Scientist: How does a small helical binder grip a surface where acidic side chains, exposed backbone and scattered nonpolar patches lie side by side, with water competing for every polar group? The target is prephenate dehydratase from Fructobacillus: MPTIHTLGPVTTDSYQAAEHLQDEDPAYQGLAIETHPDFESVYQNLAAYAGDYFLVPTAYQNKDGNNWTNNHYRYLDRLQIATVFHLPTLPMLLTENKSVTNGKAILHAATKELIQQFMKVTDQDLQVDYVPSKPLAQTAFEAGDYQYAIFSKQSFVPHGDLKIIKEYHPEMVWCLYQIK

The starting design is a 65-residue minibinder: MSNQDAAEIIQSGKSIEKKLARIAPLLKKLKAGTITPKEEKVLEGLIKQVEKLAKEIEAILKRNQ

Here is the predicted structure of the unmutated complex.
């Protein structure tokens, strides 16, 4: 039976989008979902996953600026679009730790424009670091290493010096590839 | 336990619940002998997905001992 490959862990938008696909389309309901630490791990190993599926959001971008469009053309011979669907991501949070004043922000590179807008509106010049998933940004933020972060709203509840600054509700187009 | 580990356990539990709800009617068909080959394939896949999610929860609990 084929496997659906996507970004993990199970708390990511991508994993939940894969489950949504299975909820809506019986053709995929019995398939395993395999999670990866980043999308690059799948793109770089497509030959090993021949016959499987790959779920990726069209807003994907990595820390080097490589994006869905670059990979779509790079792997034309390996990827066939099986289906495309509209599904909002999980709500996203811009957060601040009031006890940290280091001018550092942590986020997934695909959300870079959101922090840039915040920097512009607040007239701040932040050092932005990138992680391969939104849950990793939350972990680093909660560890106290970063003044700001962007990550998915999950079980996060503001407490102590950890505050929610802004909430986002992005729409997303999801692309399911069949891997040749 | 970290907030991320707790969130992974909770989400895995929700996913298991959803899959068990789909398994139940397929098991009834299996017992009644009315399950189709396609439905049996789906049932097998759902059971494997529940098993994988349960193993993920177990791994999280083990690393937090």
């Amino acid at each position: 039976m084929p496997t659906i490959h996507t970004l993990g862990p199970v708390t990511t938008d991508s994993y939940q989008a894969a489950e949504h696909l299975q909820d809506e389309d019986p053709a995929y309901q019995g398939l395993a979902i395999e999670t990866h630490p980043d999308f690059e791990s799948v793109y770089q190993n497509l030959a090993a996953y021949a016959g499987d599926y790959f779920l990726v959001p069209t807003a994907y971008q990595n820390k080097d600026g490589n994006n869905w469009t670059n990979n779509h053309y790079r792997y034309l011979d390996r990827l066939q679009i099986a289906t495309v669907f509209h599904l909002p991501t999980l709500p996203m949070l811009l957060t601040e730790n009031k006890s940290v004043t280091n001018g550092k922000a942590i986020l997934h590179a695909a959300t870079k424009e959101l922090i840039q807008q915040f920097m512009k509106v607040t007239d701040q010049d932040l050092q932005v670091d990138y992680v391969p998933s939104k849950p990793l940004a939350q972990t680093a933020f909660e560890a106290g290493d970063y003044q700001y972060a962007i990550f998915s709203k999950q079980s996060f509840v503001p407490h102590g010096d950890l505050k929610i600054i802004k909430e986002y509700h992005p729409e997303m187009v999801w692309c399911l590839y069949q891997i040749k | 336990m970290s907030n991320q580990d707790a969130a992974e356990i909770i989400q895995s539990g929700k996913s298991i619940e959803k899959k068990l709800a789909r398994i139940a009617p397929l098991l009834k068909k299996l017992k009644a002998g009315t399950i189709t080959p396609k439905e049996e394939k789906v049932l097998e896949g759902l059971i494997k997905q529940v098993e994988k999610l349960a193993k993920e929860i177990e791994a999280i609990l083990k690393r937090n001992q």

Colleague: Its first helix runs past the target's P9, V10 and T11 and the acidic E19 and D23. Its second faces the target's M1 and the stretch from G30 to E34. All structures and binding effects here are computed rather than measured, so they may be mistaken.

Scientist: Take that as the parent, the best design so far. Binder K18 and K19 form salt bridges with target D23 and E19, respectively. What does K18E+K19P do?

Colleague: The modelled interface deteriorates sharply, and no reliable pose emerges. Glutamate probably repels target D23, while proline removes a charge and disrupts helical hydrogen bonding. Either replacement could be responsible.

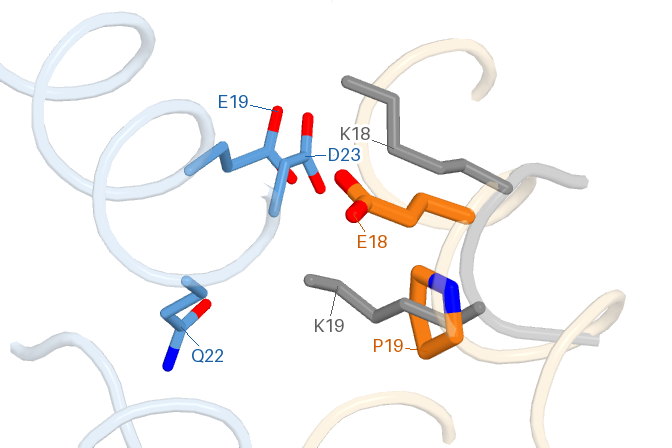
K18E+K19P is laid onto the parent's pose near target E19, Q22 and D23, with old side chains gray, new ones orange and target residues blue. Only one of the repeated predictions is pictured each time, with dashes for its possible hydrogen bonds; some don't hold up in repeat predictions, and the text doesn't count them.

Scientist: And A7F+Q49F? Binder A7 grazes target T11 and S155, while Q49 hydrogen-bonds to the backbone of target L31 and rests on A32.

Colleague: Here the modelled interface deteriorates severely, leaving the binder's placement uncertain. A ring may not fit where alanine sat, or the lost backbone bond may matter. This pair cannot separate the two.

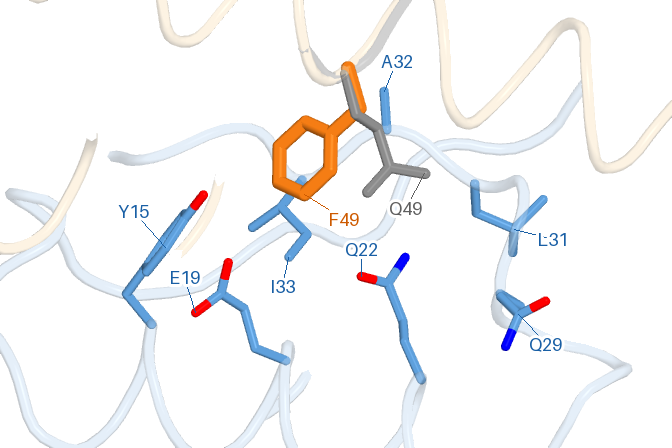
Q49F is overlaid on the parent's pose near target Y15, L31, A32 and I33.

Scientist: Binder S15 hydrogen-bonds to target E19, and K18 pairs with target D23. How does S15K+K18L fare?

Colleague: There is a large deterioration in the modelled interface, with no dependable pose. Leucine cannot form a salt bridge, and lysine, despite complementing target E19 in charge, may be too long for serine's place.

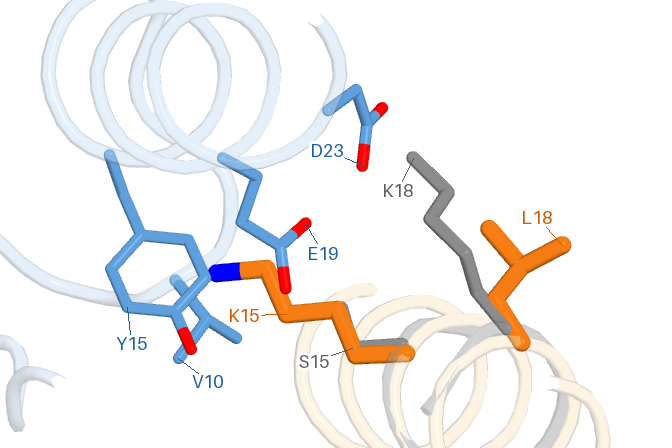
S15K+K18L is laid onto the parent's pose beside target V10, Y15, E19 and D23.

Scientist: What about S15N+K19N, at two binder residues that both engage target E19?

Colleague: The modelled interface deteriorates greatly, and the prediction settles on no clear arrangement. Asparagine can donate hydrogen bonds, but it is bulkier than serine and lacks lysine's reach and charge, so being polar is apparently not enough.

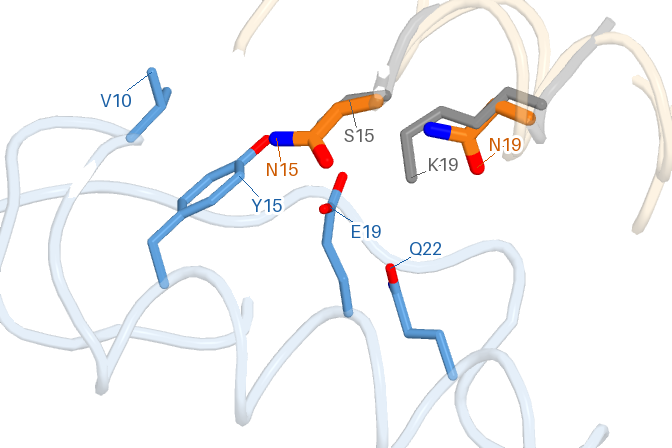
S15N+K19N is superimposed on the parent's pose near target V10, Y15, E19 and Q22.

Scientist: Consider K41Y+Q49F. Binder K41 lies against target M1, and Q49 meets target L31 and A32.

Colleague: The modelled interface is essentially unchanged, so the parent stays. Binder Y41 packs against target M1 and bonds to its backbone. F49 lies on target Y15, A32 and I33, and binder S15 gains a hydrogen bond to target Y15. These gains may just offset the lost bond to L31. Since F49 is tolerated here, A7F becomes the likelier culprit in the earlier pair.

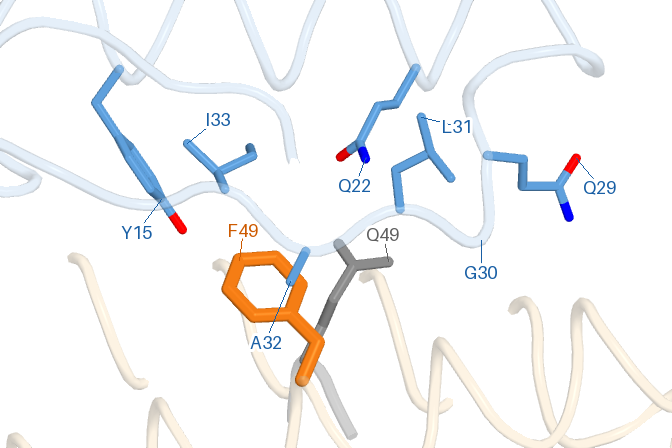
Q49F is shown with target Y15, L31, A32 and I33.

Scientist: How about I10V+K19Y? Binder I10 has no lasting target contact, and K19 has its salt bridge to target E19.

Colleague: The modelled interface holds about level, and neither replacement is kept. Binder V10 stays clear of the target, Y19 hydrogen-bonds to target E19, and binder K18 picks up a salt bridge to that glutamate. Together they plausibly compensate for the missing lysine.

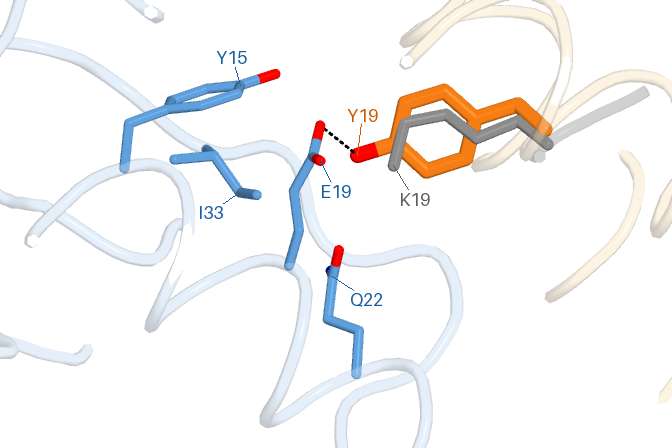
K19Y appears among target Y15, E19, Q22 and I33.

Scientist: Binder S12 only brushes target V10. What happens with S12P?

Colleague: That replacement alone makes the modelled interface deteriorate drastically, with no trustworthy pose. Proline lacks the amide hydrogen a helix needs, so it probably distorts the first helix between its contact residues.

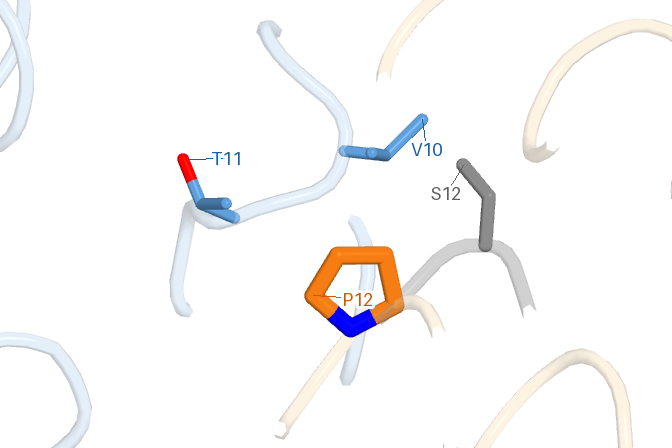
S12P is laid onto the parent's pose beside target V10 and T11.

Scientist: And I10V+K19R, again changing the noncontacting binder I10 and the lysine paired with target E19?

Colleague: The modelled interface improves, and this design becomes the parent. Binder R19 keeps the salt bridge and adds a hydrogen bond to target Q22, while binder V10 still makes no steady contact. The tyrosine design also carried I10V, so arginine accounts for the difference between them, probably because its broad guanidinium group can serve several partners.

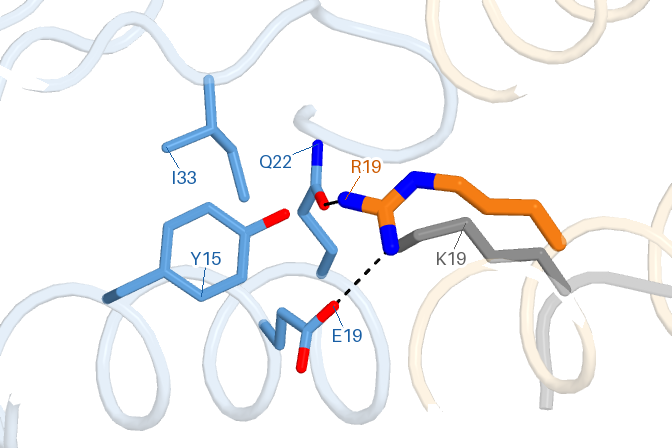
K19R is shown with target Y15, E19, Q22 and I33.

Scientist: In this parent, binder G45 skims target G30, and Q49 rests on target A32 and bonds to the backbone of I33. What of G45T+Q49W?

Colleague: The modelled interface deteriorates. Binder T45 packs on target A32, and W49 on target Y15 and I33, without the backbone bond. Binder S15 and R22 gain hydrogen bonds, and V42 takes over from L46 against target G30. The added bulk may shift the second helix unfavorably.

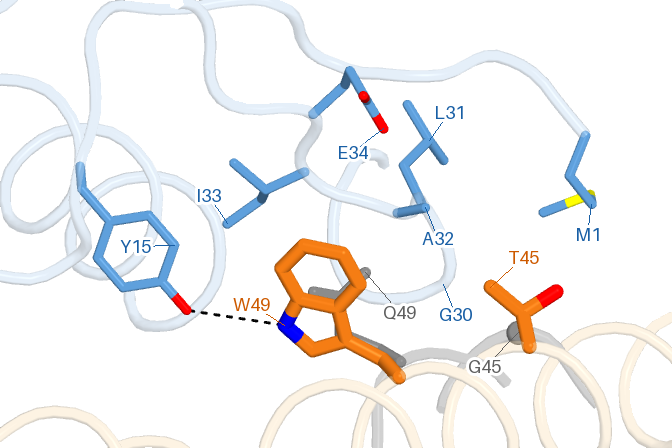
G45T+Q49W is shown near target Y15, G30, A32 and I33.

Scientist: What does S15R+L46G give? Binder S15 bonds to target E19, and L46 packs against target G30.

Colleague: It gives a deterioration in the modelled interface. Binder R15 forms a salt bridge with target E19, lies against Y15 and bonds to the target's V10 backbone. However, binder R19 loses its salt bridge, Q11 loses its packing on target V10 and Q16, and G46 hardly reaches the target. Arginine may crowd its neighbors, and glycine may loosen the helix.

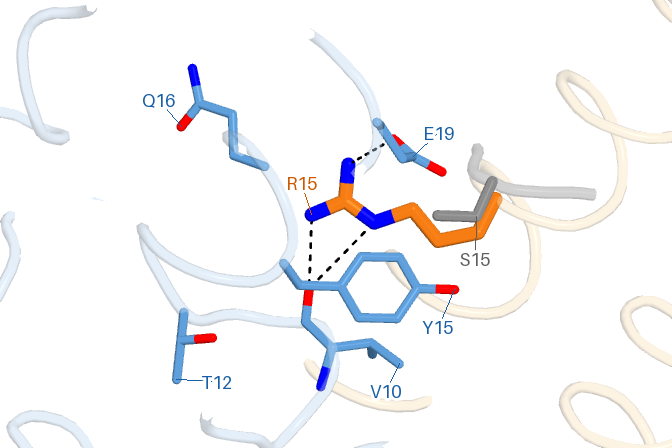
S15R is shown among target V10, Y15, Q16 and E19.

Scientist: Binder E17 has no persistent target contact, and K41 now only grazes target M1. What about E17M+K41A?

Colleague: With these the modelled interface improves, and both pass into the parent. Binder M17 makes no steady contact and A41 still just grazes target M1, so the contacts do not explain the gain. Both new residues favor helices, which might help, but neither can be credited separately.

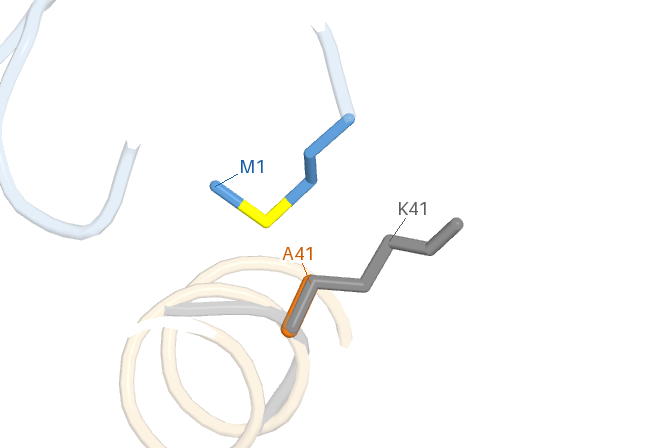
K41A is shown next to target M1.

Scientist: Binder L46 now touches target G30 only lightly. How does L46D fare?

Colleague: The modelled interface improves, making this the new parent. Binder D46 is just as marginal against target G30, but binder R19 trades its salt bridge with target E19 for a hydrogen bond to the backbone of target L31. The benefit seems indirect, perhaps a repositioning of the arginine.

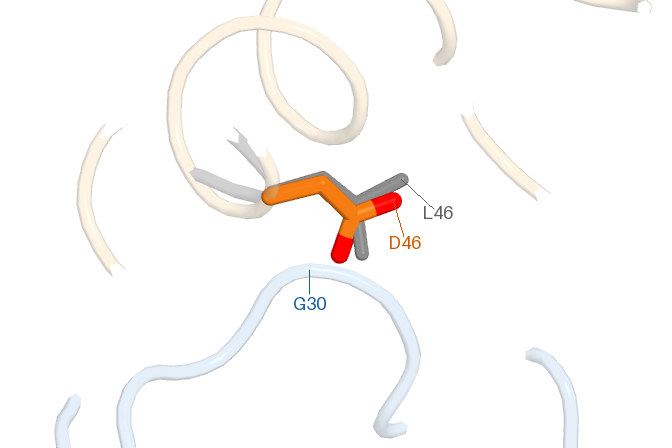
L46D is shown beside target G30.

Scientist: What about Q49W alone? The binder's glutamine still rests on target A32 and bonds to the I33 backbone.

Colleague: The modelled interface deteriorates, even though W49 packs on target Y15, A32 and I33, and both it and binder S15 hydrogen-bond to target Y15. The backbone bond disappears, and tryptophan may be too large. Phenylalanine was tolerated in an earlier pair, so rings are not simply excluded.

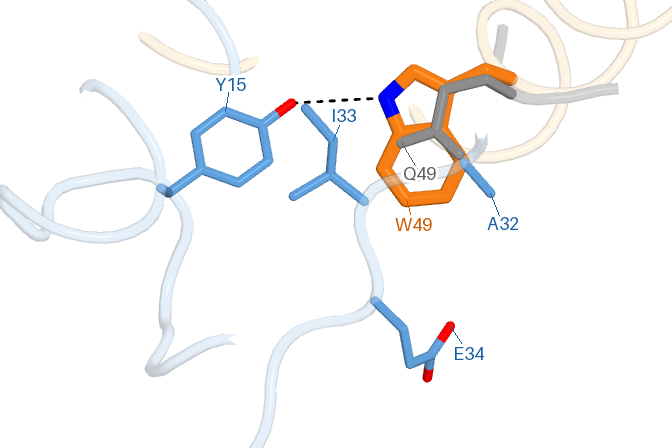
Q49W is shown with target Y15, A32, I33 and E34.

Scientist: Take S15Q+R19A. Binder S15 bonds to target E19, and R19 to target Q22 and the L31 backbone.

Colleague: A steep deterioration of the modelled interface follows, with no credible pose. Alanine cannot make arginine's hydrogen bonds, and glutamine may overfill serine's place, though their shares are unknown.

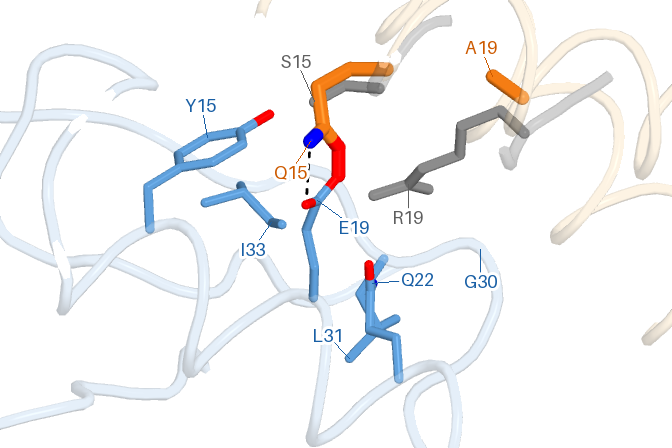
S15Q+R19A is overlaid on the parent's pose near target E19, Q22 and L31.

Scientist: Binder E8 packs against target P9, and D46 brushes target G30. What comes of E8F+D46M?

Colleague: The modelled interface deteriorates heavily. Binder F8 covers target P9 and V10, and M46 meets target Q29. Meanwhile binder Q4 leaves target T11 for bonds to T139 and the P135 backbone, and R19 loses its bond to target L31. The new nonpolar contacts appear to come at the cost of the parent's polar arrangement.

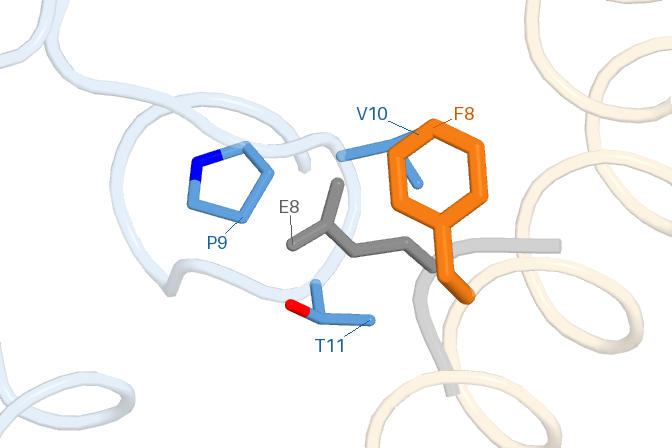
E8F is shown against target P9, V10 and T11.

Scientist: And A41H+K52R? Binder A41 skims target M1, while K52 forms a salt bridge with target E34 and bonds to the I33 backbone.

Colleague: This time the modelled interface deteriorates. Binder H41 packs on target M1, and R52 keeps the salt bridge but not the backbone bond. Binder Q11 also slips off target Q16. Lysine may fit this spot better, although the histidine could contribute.

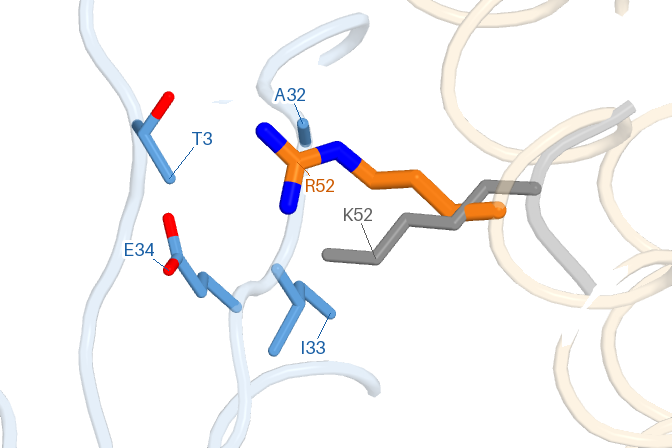
K52R is shown near target T3, A32, I33 and E34.

Scientist: Binder Q11 packs on target V10, T11 and Q16 and hydrogen-bonds to Q154, while D46 lightly touches target G30. What about Q11D+D46L?

Colleague: The modelled interface deteriorates by a wide margin. Binder D11 retains only target T11, and L46 grazes target Q29 and G30. Binder R19 swaps its bond to target L31 for the E19 salt bridge, and V42 leaves target Q29. New polar contacts from binder S15 and R22 do not compensate. Restoring leucine undoes an earlier gain, and aspartate is probably too short to replace glutamine.

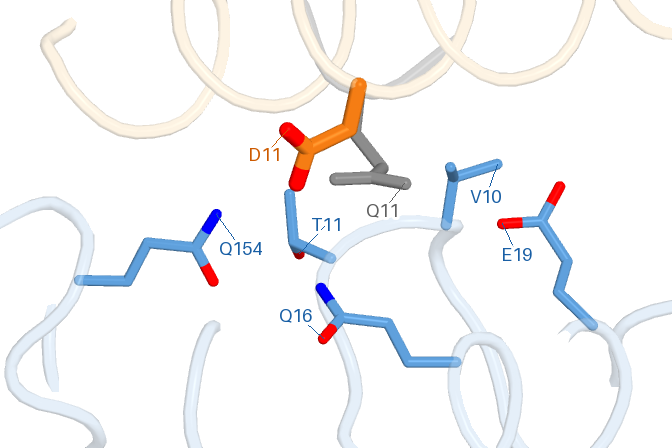
Q11D is shown among target V10, T11, Q16, E19 and Q154.

Scientist: What does E8Y+S12F do, where binder E8 rests on target P9 and S12 just reaches target V10?

Colleague: The modelled interface deteriorates profoundly, and no convincing pose remains. Two rings a helical turn apart probably crowd this target loop, though either might suffice.

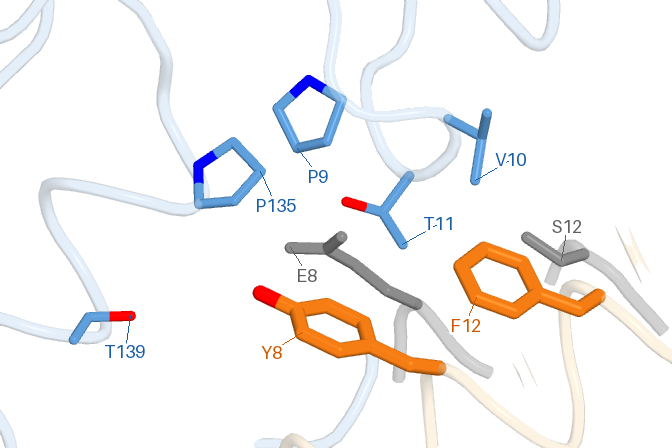
E8Y+S12F is laid onto the parent's pose near target P9, V10 and T11.

Scientist: Which design is best overall?

Colleague: The one carrying I10V+E17M+K19R+K41A+L46D. Its modelled interface is greatly improved over the start and is predicted with confidence. Its sequence is: MSNQDAAEIVQSGKSIMKRLARIAPLLKKLKAGTITPKEEAVLEGDIKQVEKLAKEIEAILKRNQ

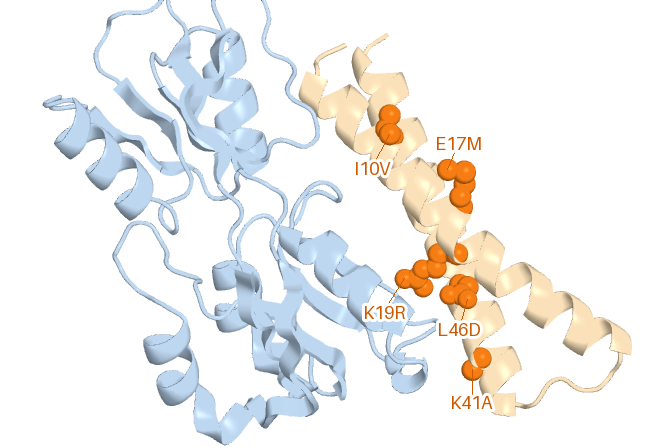
The whole final complex shows the target in pale blue and the binder in pale orange, with side chains that differ from the start as orange spheres.

Scientist: So what does this target want from a binder?

Colleague: The predictions favor a largely polar face with side chains of the right reach. On the binder's first helix, that means Q11 spanning target V10, T11, Q16 and Q154, a small S15 bonding to target E19, a positive K18 opposite target D23, and R19 reaching target Q22 and the L31 backbone. Binder N3, Q4 and E8 extend the contact to target E142, P135 and P9, while R22 and V42 rest on target Q29.

On the second helix, they favor Q49 and K52, whose hydrogen-bond donors meet the target's I33 backbone, with the lysine also pairing with target E34. Aspartate is preferred over leucine at binder position 46, despite little direct contact.

They argue against proline within the first helix and tryptophan at binder position 49. Less certainly, because the replacements came in pairs, they disfavor rings at binder positions 7, 8 and 12, larger residues at 15, short ones at 11 and 19, and losing the positive charge at 18. On this surface, extra packing that displaces existing hydrogen bonds is generally not predicted to help.